Client: My target is a DUF6263 family protein from Sphingobacterium, possibly just one domain of it: MEKMFTTQYPDYAIAPGESWTEENELPEFNAVAKTTYTFVEKNNQGYKFNISGSVIDNEGKTVGETKGYTISDPKTLLTIYTQSETDLEVSGAKLKTSMELKKL

My starting binder is this nanobody: QVQLQESGGGLVQAGGSLRLSCAASGSTSSILSMGWYRQAPGKEREFVAAIDNVGTTNYADSVKGRFTISRDNAKNTVYLQMNSLKPEDTAVYYCAVRLIHNILKAYWGQGTQVTVSS

Co-folded model of the target and the binder:
């Protein structure tokens, strides 16, 4: 099991626009999180991926959304930087959270 | 950083009851959900029950009607009352929490053994 925002980077070249999806069960909330990572570009900081995700309950209702991006070291493929924001609705209450991870 | 301490496991005869407790310490103000998973030998860890910060509960089908989860917010402690225990409830029970700013990551306790003899 890998950390949130950790992706298994393929060992072949990825073109801009290529994407993959991870699913994480959240039985505490009767929901599943589906997160899509899309390769955007290689820039001066590294490989940039957009993050787009949904949290979907057992009735098919979207109860949360995540968006953000991550930058990975092009040599090691380890995450250098992540910024994301999640909107979530739990028991009728709206929650907005954000995360920023910066590797030293 | 959140640390979890489980207690209340043990040996009990089928039909009996046990009450598990899990106390959270550290950075507890962002806890969104507290609950329990369990793992029997040779099986995958499975969800048992959880309660969120507004009191909404969820249970695995296999324990509905027999197990009750509750929470003492002042103590950051969750309880699992397990009634009408069956041998198939035998497992290591793990406390799990999820934080509001990273709901995809669960923080786990060390586990407490529950053994139900027939």
């Amino acid at each position: 099991m890998e950390k949130m925002f950790t992706t298994q980077y393929p060992d072949y070249a990825i073109a801009p626009g290529e994407s993959w999806t991870e699913e994480n069960e959240l039985p505490e909330f009767n929901a599943v999180a589906k997160t899509t990572y899309t390769f955007v570009e290689k820039n001066n900081q590294g490989y940039k991926f957009n993050i787009s995700g949904s949290v979907i309950d057992n009735e098919g209702k979207t109860v949360g959304e995540t968006k953000g991006y991550t930058i990975s070291d092009p040599k090691t493929l380890l995450t250098i930087y992540t910024q994301s924001e999640t909107d979530l609705e739990v028991s009728g209450a709206k929650l907005k959270t954000s995360m920023e991870l910066k590797k030293l | 950083q959140v640390q979890l301490q489980e207690s209340g496991g043990g040996l009990v005869q089928a039909g009996g009851s046990l009450r598990l407790s899990c106390a959270a310490s550290g950075s507890t103000s962002s806890i969104l959900s507290m609950g329990w998973y369990r793992q029997a030998p040779g099986k995958e860890r499975e969800f048992v029950a959880a309660i969120d910060n507004v009191g909404t509960t969820n249970y695995a089908d296999s324990v509905k009607g027999r197990f009750t989860i509750s929470r003492d917010n002042a103590k950051n402690t969750v309880y699992l009352q397990m009634n009408s225990l069956k041998p198939e409830d035998t497992a290591v029970y793990y406390c799990a929490v999820r934080l509001i700013h990273n709901i995809l990551k669960a923080y786990w306790g060390q586990g407490t053994q529950v053994t139900v003899s027939s």

Where does it sit?

Consultant: Against target strands and loops around P27, E28, F29 and S91. Binder Y37, F47, A50 and R98 surround target E28, with R98 forming a salt bridge. CDR1 meets target F29, CDR2 reaches S91, and CDR3 covers L26, L88 and L95. Numbering is sequential along each chain, not an antibody scheme. All structures and binding changes here are computed, not measured.

Client: Binder L32, in CDR1, rests on target F29. What does L32D do to affinity?

Consultant: It sharply reduces predicted affinity, and no reliable pose emerges. Burying a charge against an aromatic ring is probably costly.

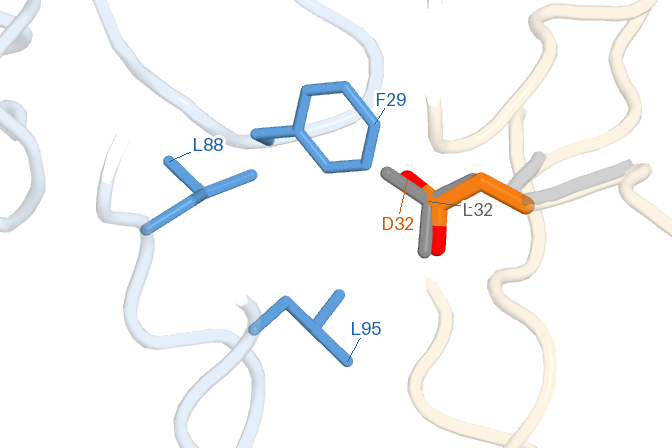
L32D, overlaid on the baseline pose, near target F29, L88 and L95, with the old side chain gray, the new orange and target residues blue. These views use one predicted model apiece and draw its polar contacts as dashes; the text goes by what most predictions agree on, which may be fewer bonds.

Client: Binder N58 hydrogen-bonds to target N30 and the E28 backbone, while N102 touches target M4. Which binds tighter, N58Q+N102I or the baseline?

Consultant: The baseline, by prediction. The candidate's pose is uncertain. Longer glutamine may miss those hydrogen bonds, but either swap could be responsible.

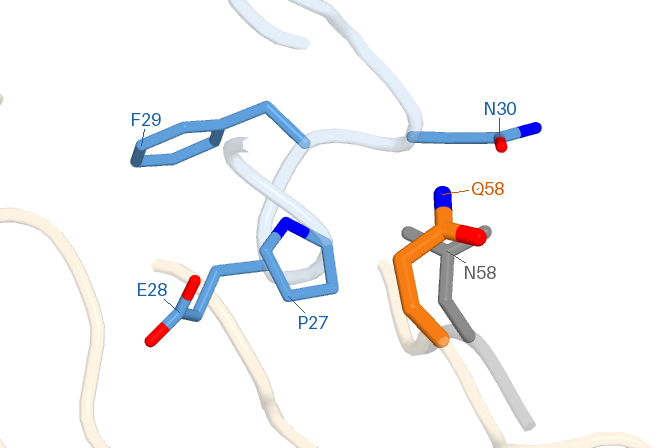
N58Q beside target P27, E28, F29 and N30.

Client: I100, in CDR3, lies against target L95 and T97. Would you expect I100L to help?

Consultant: No, predicted engagement seems unaffected, so the baseline stays. L100 makes a backbone hydrogen bond to target T97, perhaps offsetting lost packing.

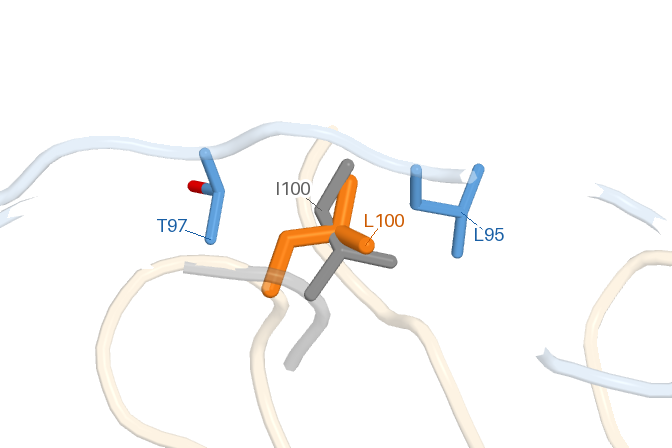
I100L beside target L95 and T97.

Client: Binder I103 contacts target L26 and L88. True or false: I103Y binds less well than the baseline.

Consultant: False; it is predicted to bind better and becomes the baseline. Tyrosine keeps target L26, reaches V55 and T86, and hydrogen-bonds to T66. A ring with a polar tip seems to suit this mix of greasy and hydroxyl-bearing strand residues. Binder Y107 also gains a hydrogen bond to target E2.

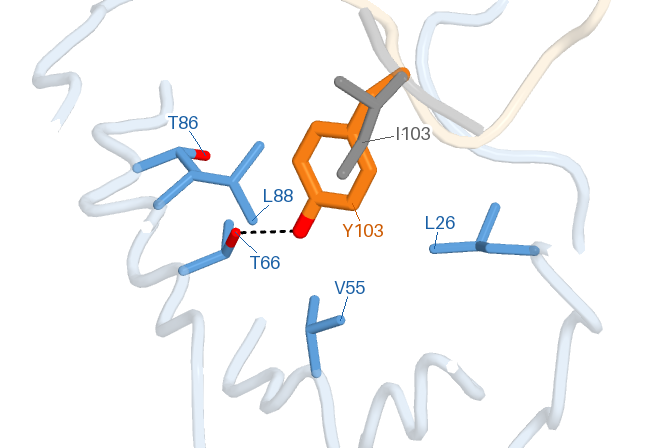
I103Y among target L26, V55, T66, T86 and L88.

Client: In CDR3, L104 now touches target F5 and N24, and A106 has no lasting contact. How does L104G+A106P affect affinity?

Consultant: Predicted affinity drops steeply, with no dependable pose. Glycine removes a side chain and proline constrains the backbone, so either might unsettle the loop.

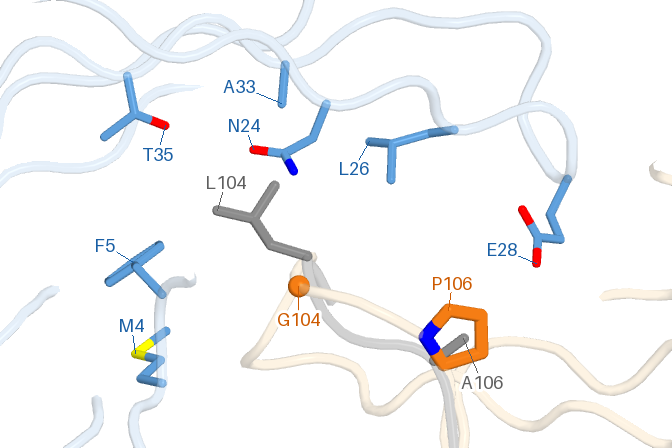
L104G+A106P, overlaid on the baseline pose, near target F5, N24, L26 and E28.

Client: Binder S33 meets target F29, and I100 meets target T97. Does S33V+I100F or the baseline bind tighter?

Consultant: The baseline is expected to. V33 touches target E28 and F29, F100 trades T97 for L95, and binder Y107 loses its bond to E2. The ring may fit poorly, or valine may crowd the glutamate.

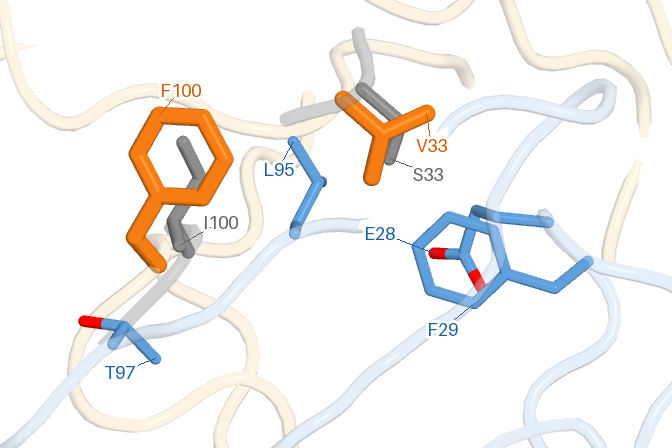
S33V+I100F beside target E28, F29, L95 and T97.

Client: Binder V54 grazes target S91, and K105 forms a salt bridge with target E2. Should V54T+K105R help?

Consultant: No, modelled binding is about level, and neither swap is kept. T54 hydrogen-bonds to target S91 and R105 preserves the bridge, but CDR3 loses target M4, F5 and N24. Gains and losses may cancel.

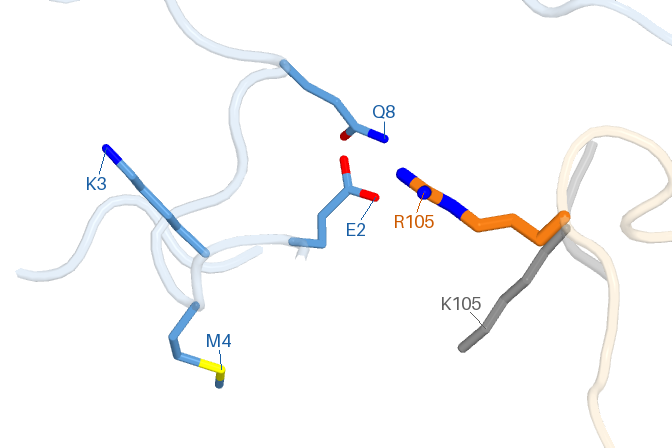
K105R near target E2, K3, M4 and Q8.

Client: Binder L32 touches target F29 and V90, and I100 touches target T97. True or false: L32A+I100L falls short of the baseline.

Consultant: True, it is predicted to bind far less well. A32 keeps only target F29, L100 moves to L95, and binder N58 loses its bond to N30. Since I100L was neutral earlier, I suspect alanine underfills the hydrophobic patch.

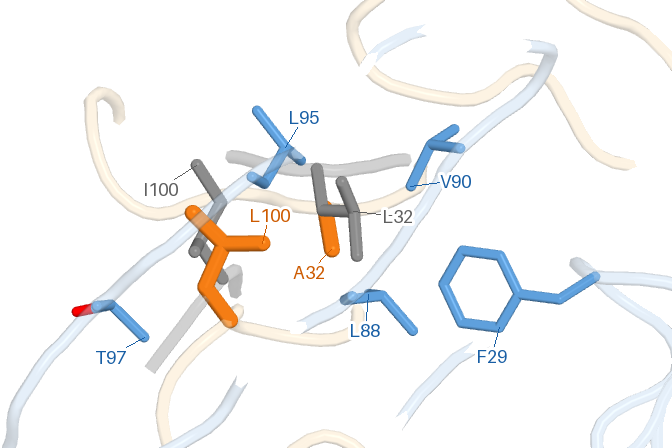
L32A+I100L among target F29, L88, V90, L95 and T97.

Client: In CDR2, A50 sits against target E28, while D52 touches V90 and hydrogen-bonds to S91. What does A50W+D52S do?

Consultant: It greatly lowers predicted affinity and leaves the pose unresolved. Tryptophan may not fit beside target E28, or serine may fall short of S91.

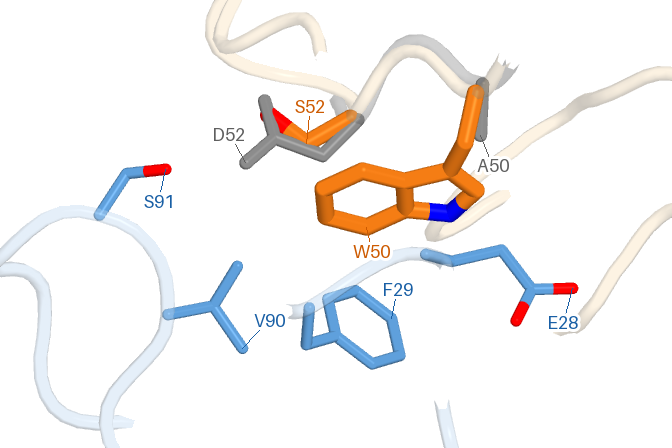
A50W+D52S, overlaid on the baseline pose, near target E28, F29, V90 and S91.

Client: Binder N53 has no stable contact, and I100 rests on target T97. How does N53I+I100L compare with the baseline?

Consultant: The candidate is predicted to bind tighter, so both swaps join the baseline. I53 reaches target L95, and L100 spans L88, L95 and T97. They plausibly cover this greasy strand surface together. I100L's earlier neutrality hints that I53 matters, but N53I is not tested alone.

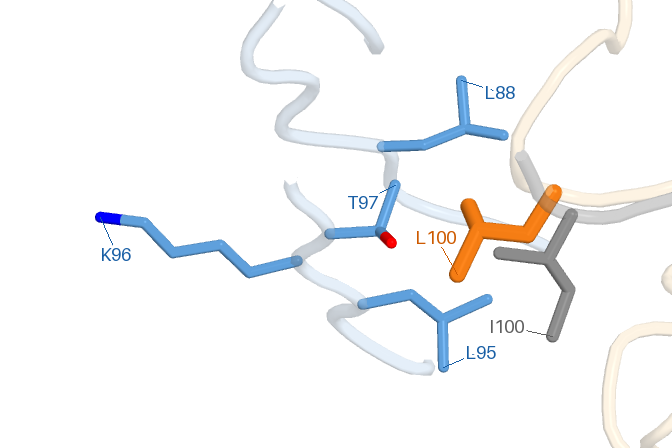
I100L beside target L88, L95, K96 and T97.

Client: Binder D52 engages target V90 and S91, and I53 touches target L95. Would you expect D52E+I53V to help?

Consultant: No, it should hinder engagement in the model. E52 keeps both partners and adds target F29, but V53 only brushes V90 and L95. Thinner packing, or a carboxylate against the ring, could explain it.

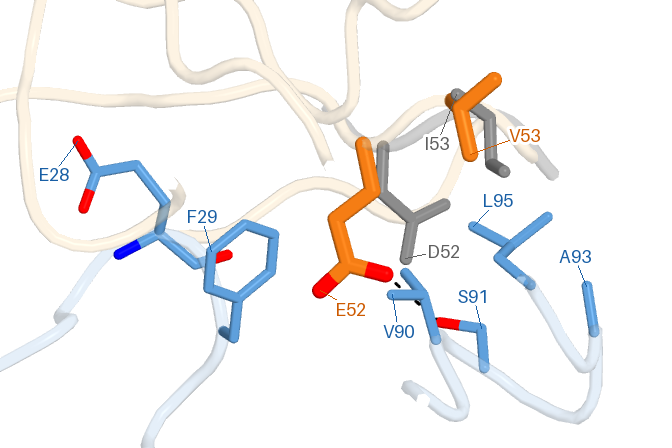
D52E+I53V near target F29, V90, S91 and L95.

Client: Binder S33 contacts target E28 and F29, and L100 covers target L88, L95 and T97. True or false: S33V+L100I binds less well.

Consultant: True, by prediction. V33 keeps its neighbours, I100 loses target L88, and binder N58 switches its backbone partner from target E28 to P27. Both candidates containing S33V do worse, though each also changes position 100.

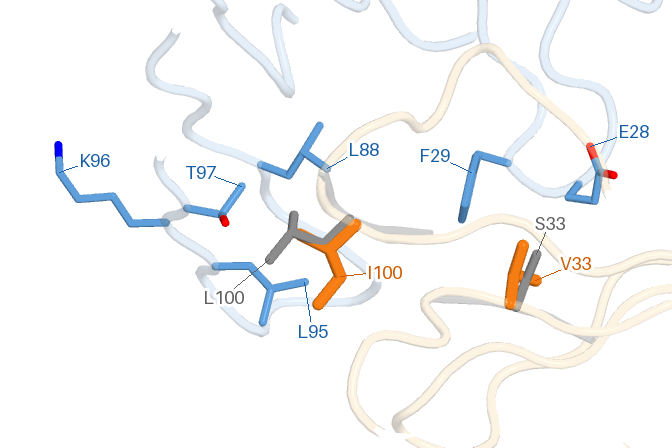
S33V+L100I near target E28, F29, L88, L95 and T97.

Client: Binder L32 touches target F29 and L88. Y103 lies on target L26, V55 and T86 and bonds to T66. What does L32W+Y103D do?

Consultant: It cuts predicted affinity severely, and no credible pose is found. Tryptophan may overfill its space, while aspartate gives up the ring's packing.

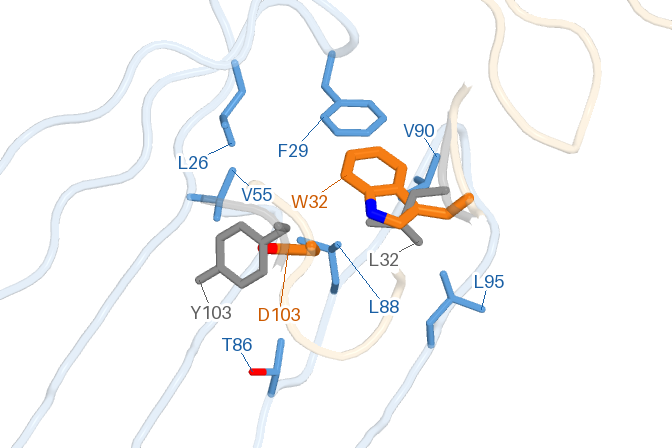
L32W+Y103D, overlaid on the baseline pose, near target L26, F29, V55, T86 and L88.

Client: And Y103D alone, replacing that same tyrosine: does it or the baseline bind tighter?

Consultant: The baseline, in the prediction. The pose shifts: D103 touches target T35 and hydrogen-bonds to target N24 through backbone and to target Y37. The binder's own Y37 lets go of target E28. Aspartate apparently cannot hold the tyrosine's site, and this smaller loss suggests L32W adds harm of its own.

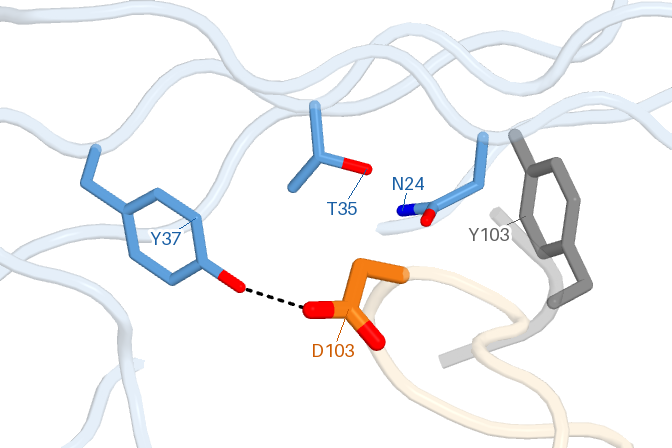
Y103D near target N24, T35 and Y37, with the old binder overlaid on the new pose.

Client: Binder D52 bonds to target S91 and touches V90, while N58 bonds to target N30 and the E28 backbone. Should D52N+N58E help?

Consultant: No, it is expected to hinder binding greatly. N52 retains aspartate's contacts, whereas E58 keeps target N30 but loses the E28 backbone. Glutamate lacks an amide donor and brings negative charge near target E28, making it the likelier cause, though it is not isolated.

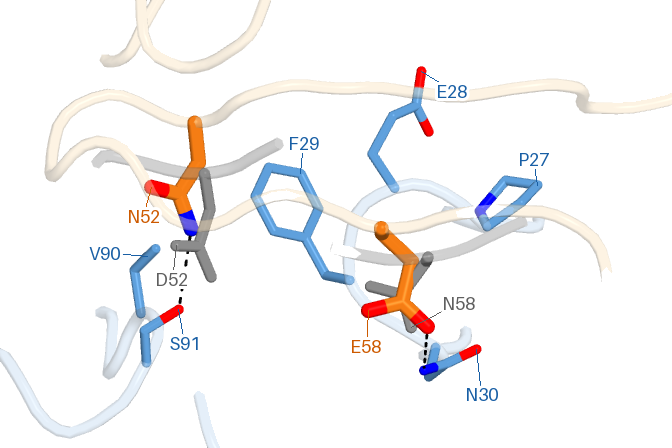
D52N+N58E near target E28, N30, V90 and S91.

Client: Binder L32 leans on target F29 and L88. True or false: L32H binds less well than the baseline.

Consultant: True, predicted binding is much weaker, without a trustworthy pose. Histidine is flat and polar, probably a poor match for these nonpolar neighbours.

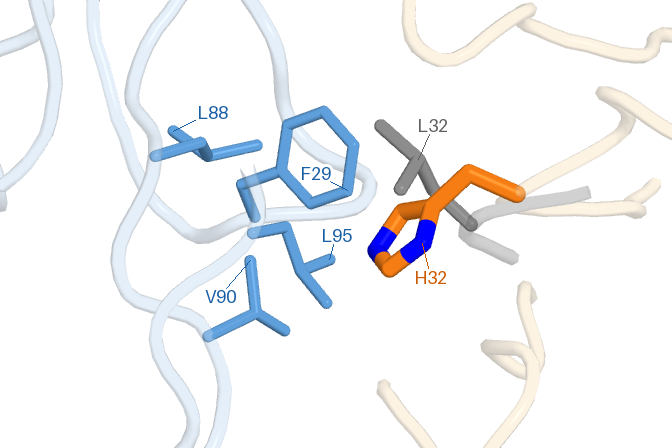
L32H, overlaid on the baseline pose, among target F29, L88, V90 and L95.

Client: Binder D52 meets target V90 and S91, and L100 spans target L88, L95 and T97. How does D52F+L100V change affinity?

Consultant: Computed affinity falls heavily. F52 touches target E28, F29 and V90 but loses the S91 hydrogen bond, while V100 retains only T97. Binder S33 also loses target E28 and F29. Either the ring's bulk or valine's short reach could be at fault.

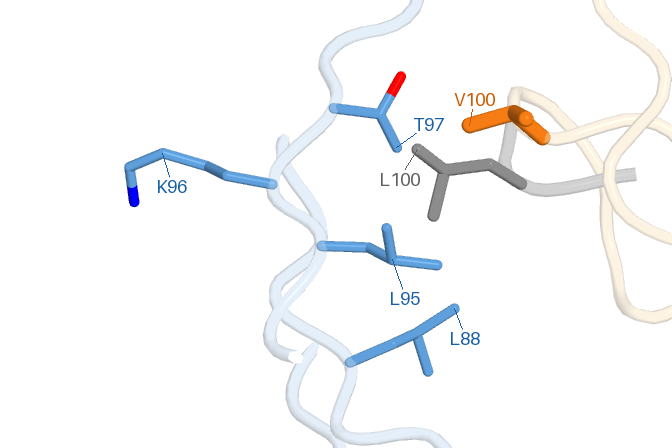
L100V beside target L88, L95, K96 and T97.

Client: Binder L104 touches target N24, and A106 skims target E28. Which binds tighter, L104T+A106I or the baseline?

Consultant: The candidate, by prediction, and it becomes the baseline. The swapped residues' contacts stay the same, so they don't explain it. Elsewhere, binder R98 gains a hydrogen bond to the target E25 backbone, Y103 reaches target A33, and L32 regains target V90. The pair may seat CDR3 better.

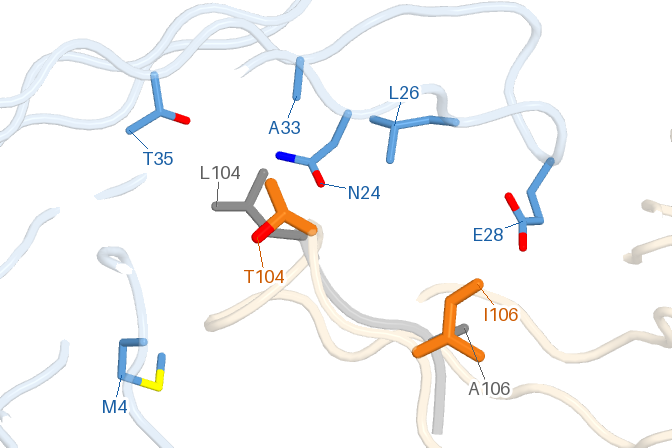
L104T+A106I near target N24, L26, E28 and A33.

Client: Binder S33 sits against target E28 and F29. Would you expect S33D to help?

Consultant: No, the prediction is far worse, with no settled pose. Aspartate probably repels target E28.

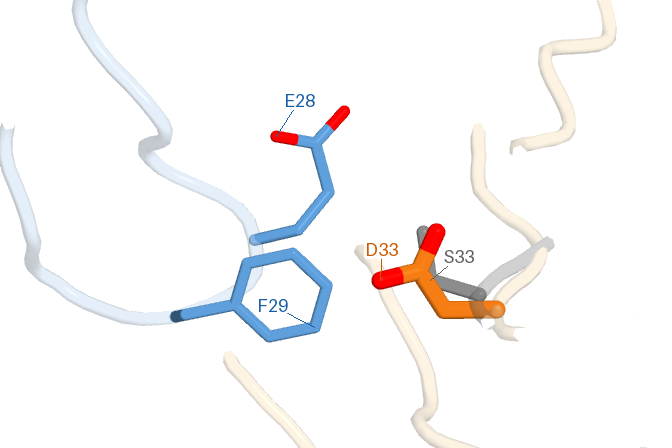
S33D, overlaid on the baseline pose, beside target E28 and F29.

Client: Which design comes out best overall?

Consultant: The one carrying N53I+I100L+I103Y+L104T+A106I. It is predicted to bind far better than the start, with a confidently modelled interface: QVQLQESGGGLVQAGGSLRLSCAASGSTSSILSMGWYRQAPGKEREFVAAIDIVGTTNYADSVKGRFTISRDNAKNTVYLQMNSLKPEDTAVYYCAVRLLHNYTKIYWGQGTQVTVSS

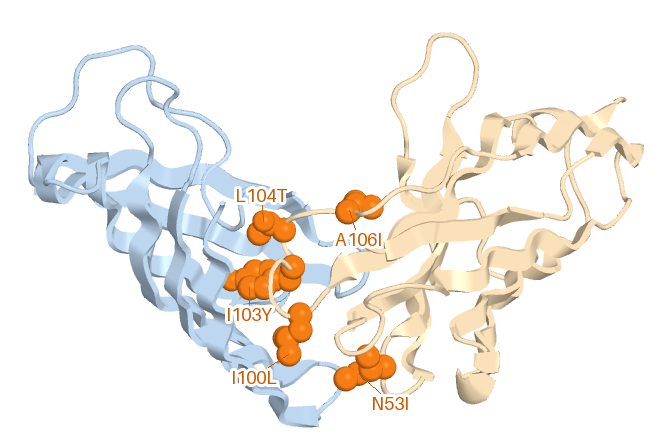
The final complex, with the target pale blue, the binder pale orange and side chains that differ from the start as orange spheres.

Client: So what does this target want from a binder?

Consultant: The predictions favor enclosing target E28 with binder Y37, F47 and R98, keeping small residues at 33 and 50 and an asparagine at 58. They favor aliphatic cover for target F29, L88, V90 and L95, from binder L32, I53 and L100. Binder D52 and T56 supply hydrogen bonds to target S91, and a tyrosine at 103 both covers target V55 and T86 and bonds to T66. T104 and I106 are favored as a pair.

They disfavor aspartate at binder 32, 33 or 103, and every replacement tried for L32. On the weaker evidence of paired swaps, avoid large rings at 50, 52 or 100, glutamate at 58, shorter side chains at 53 or 100, and glycine at 104 with proline at 106.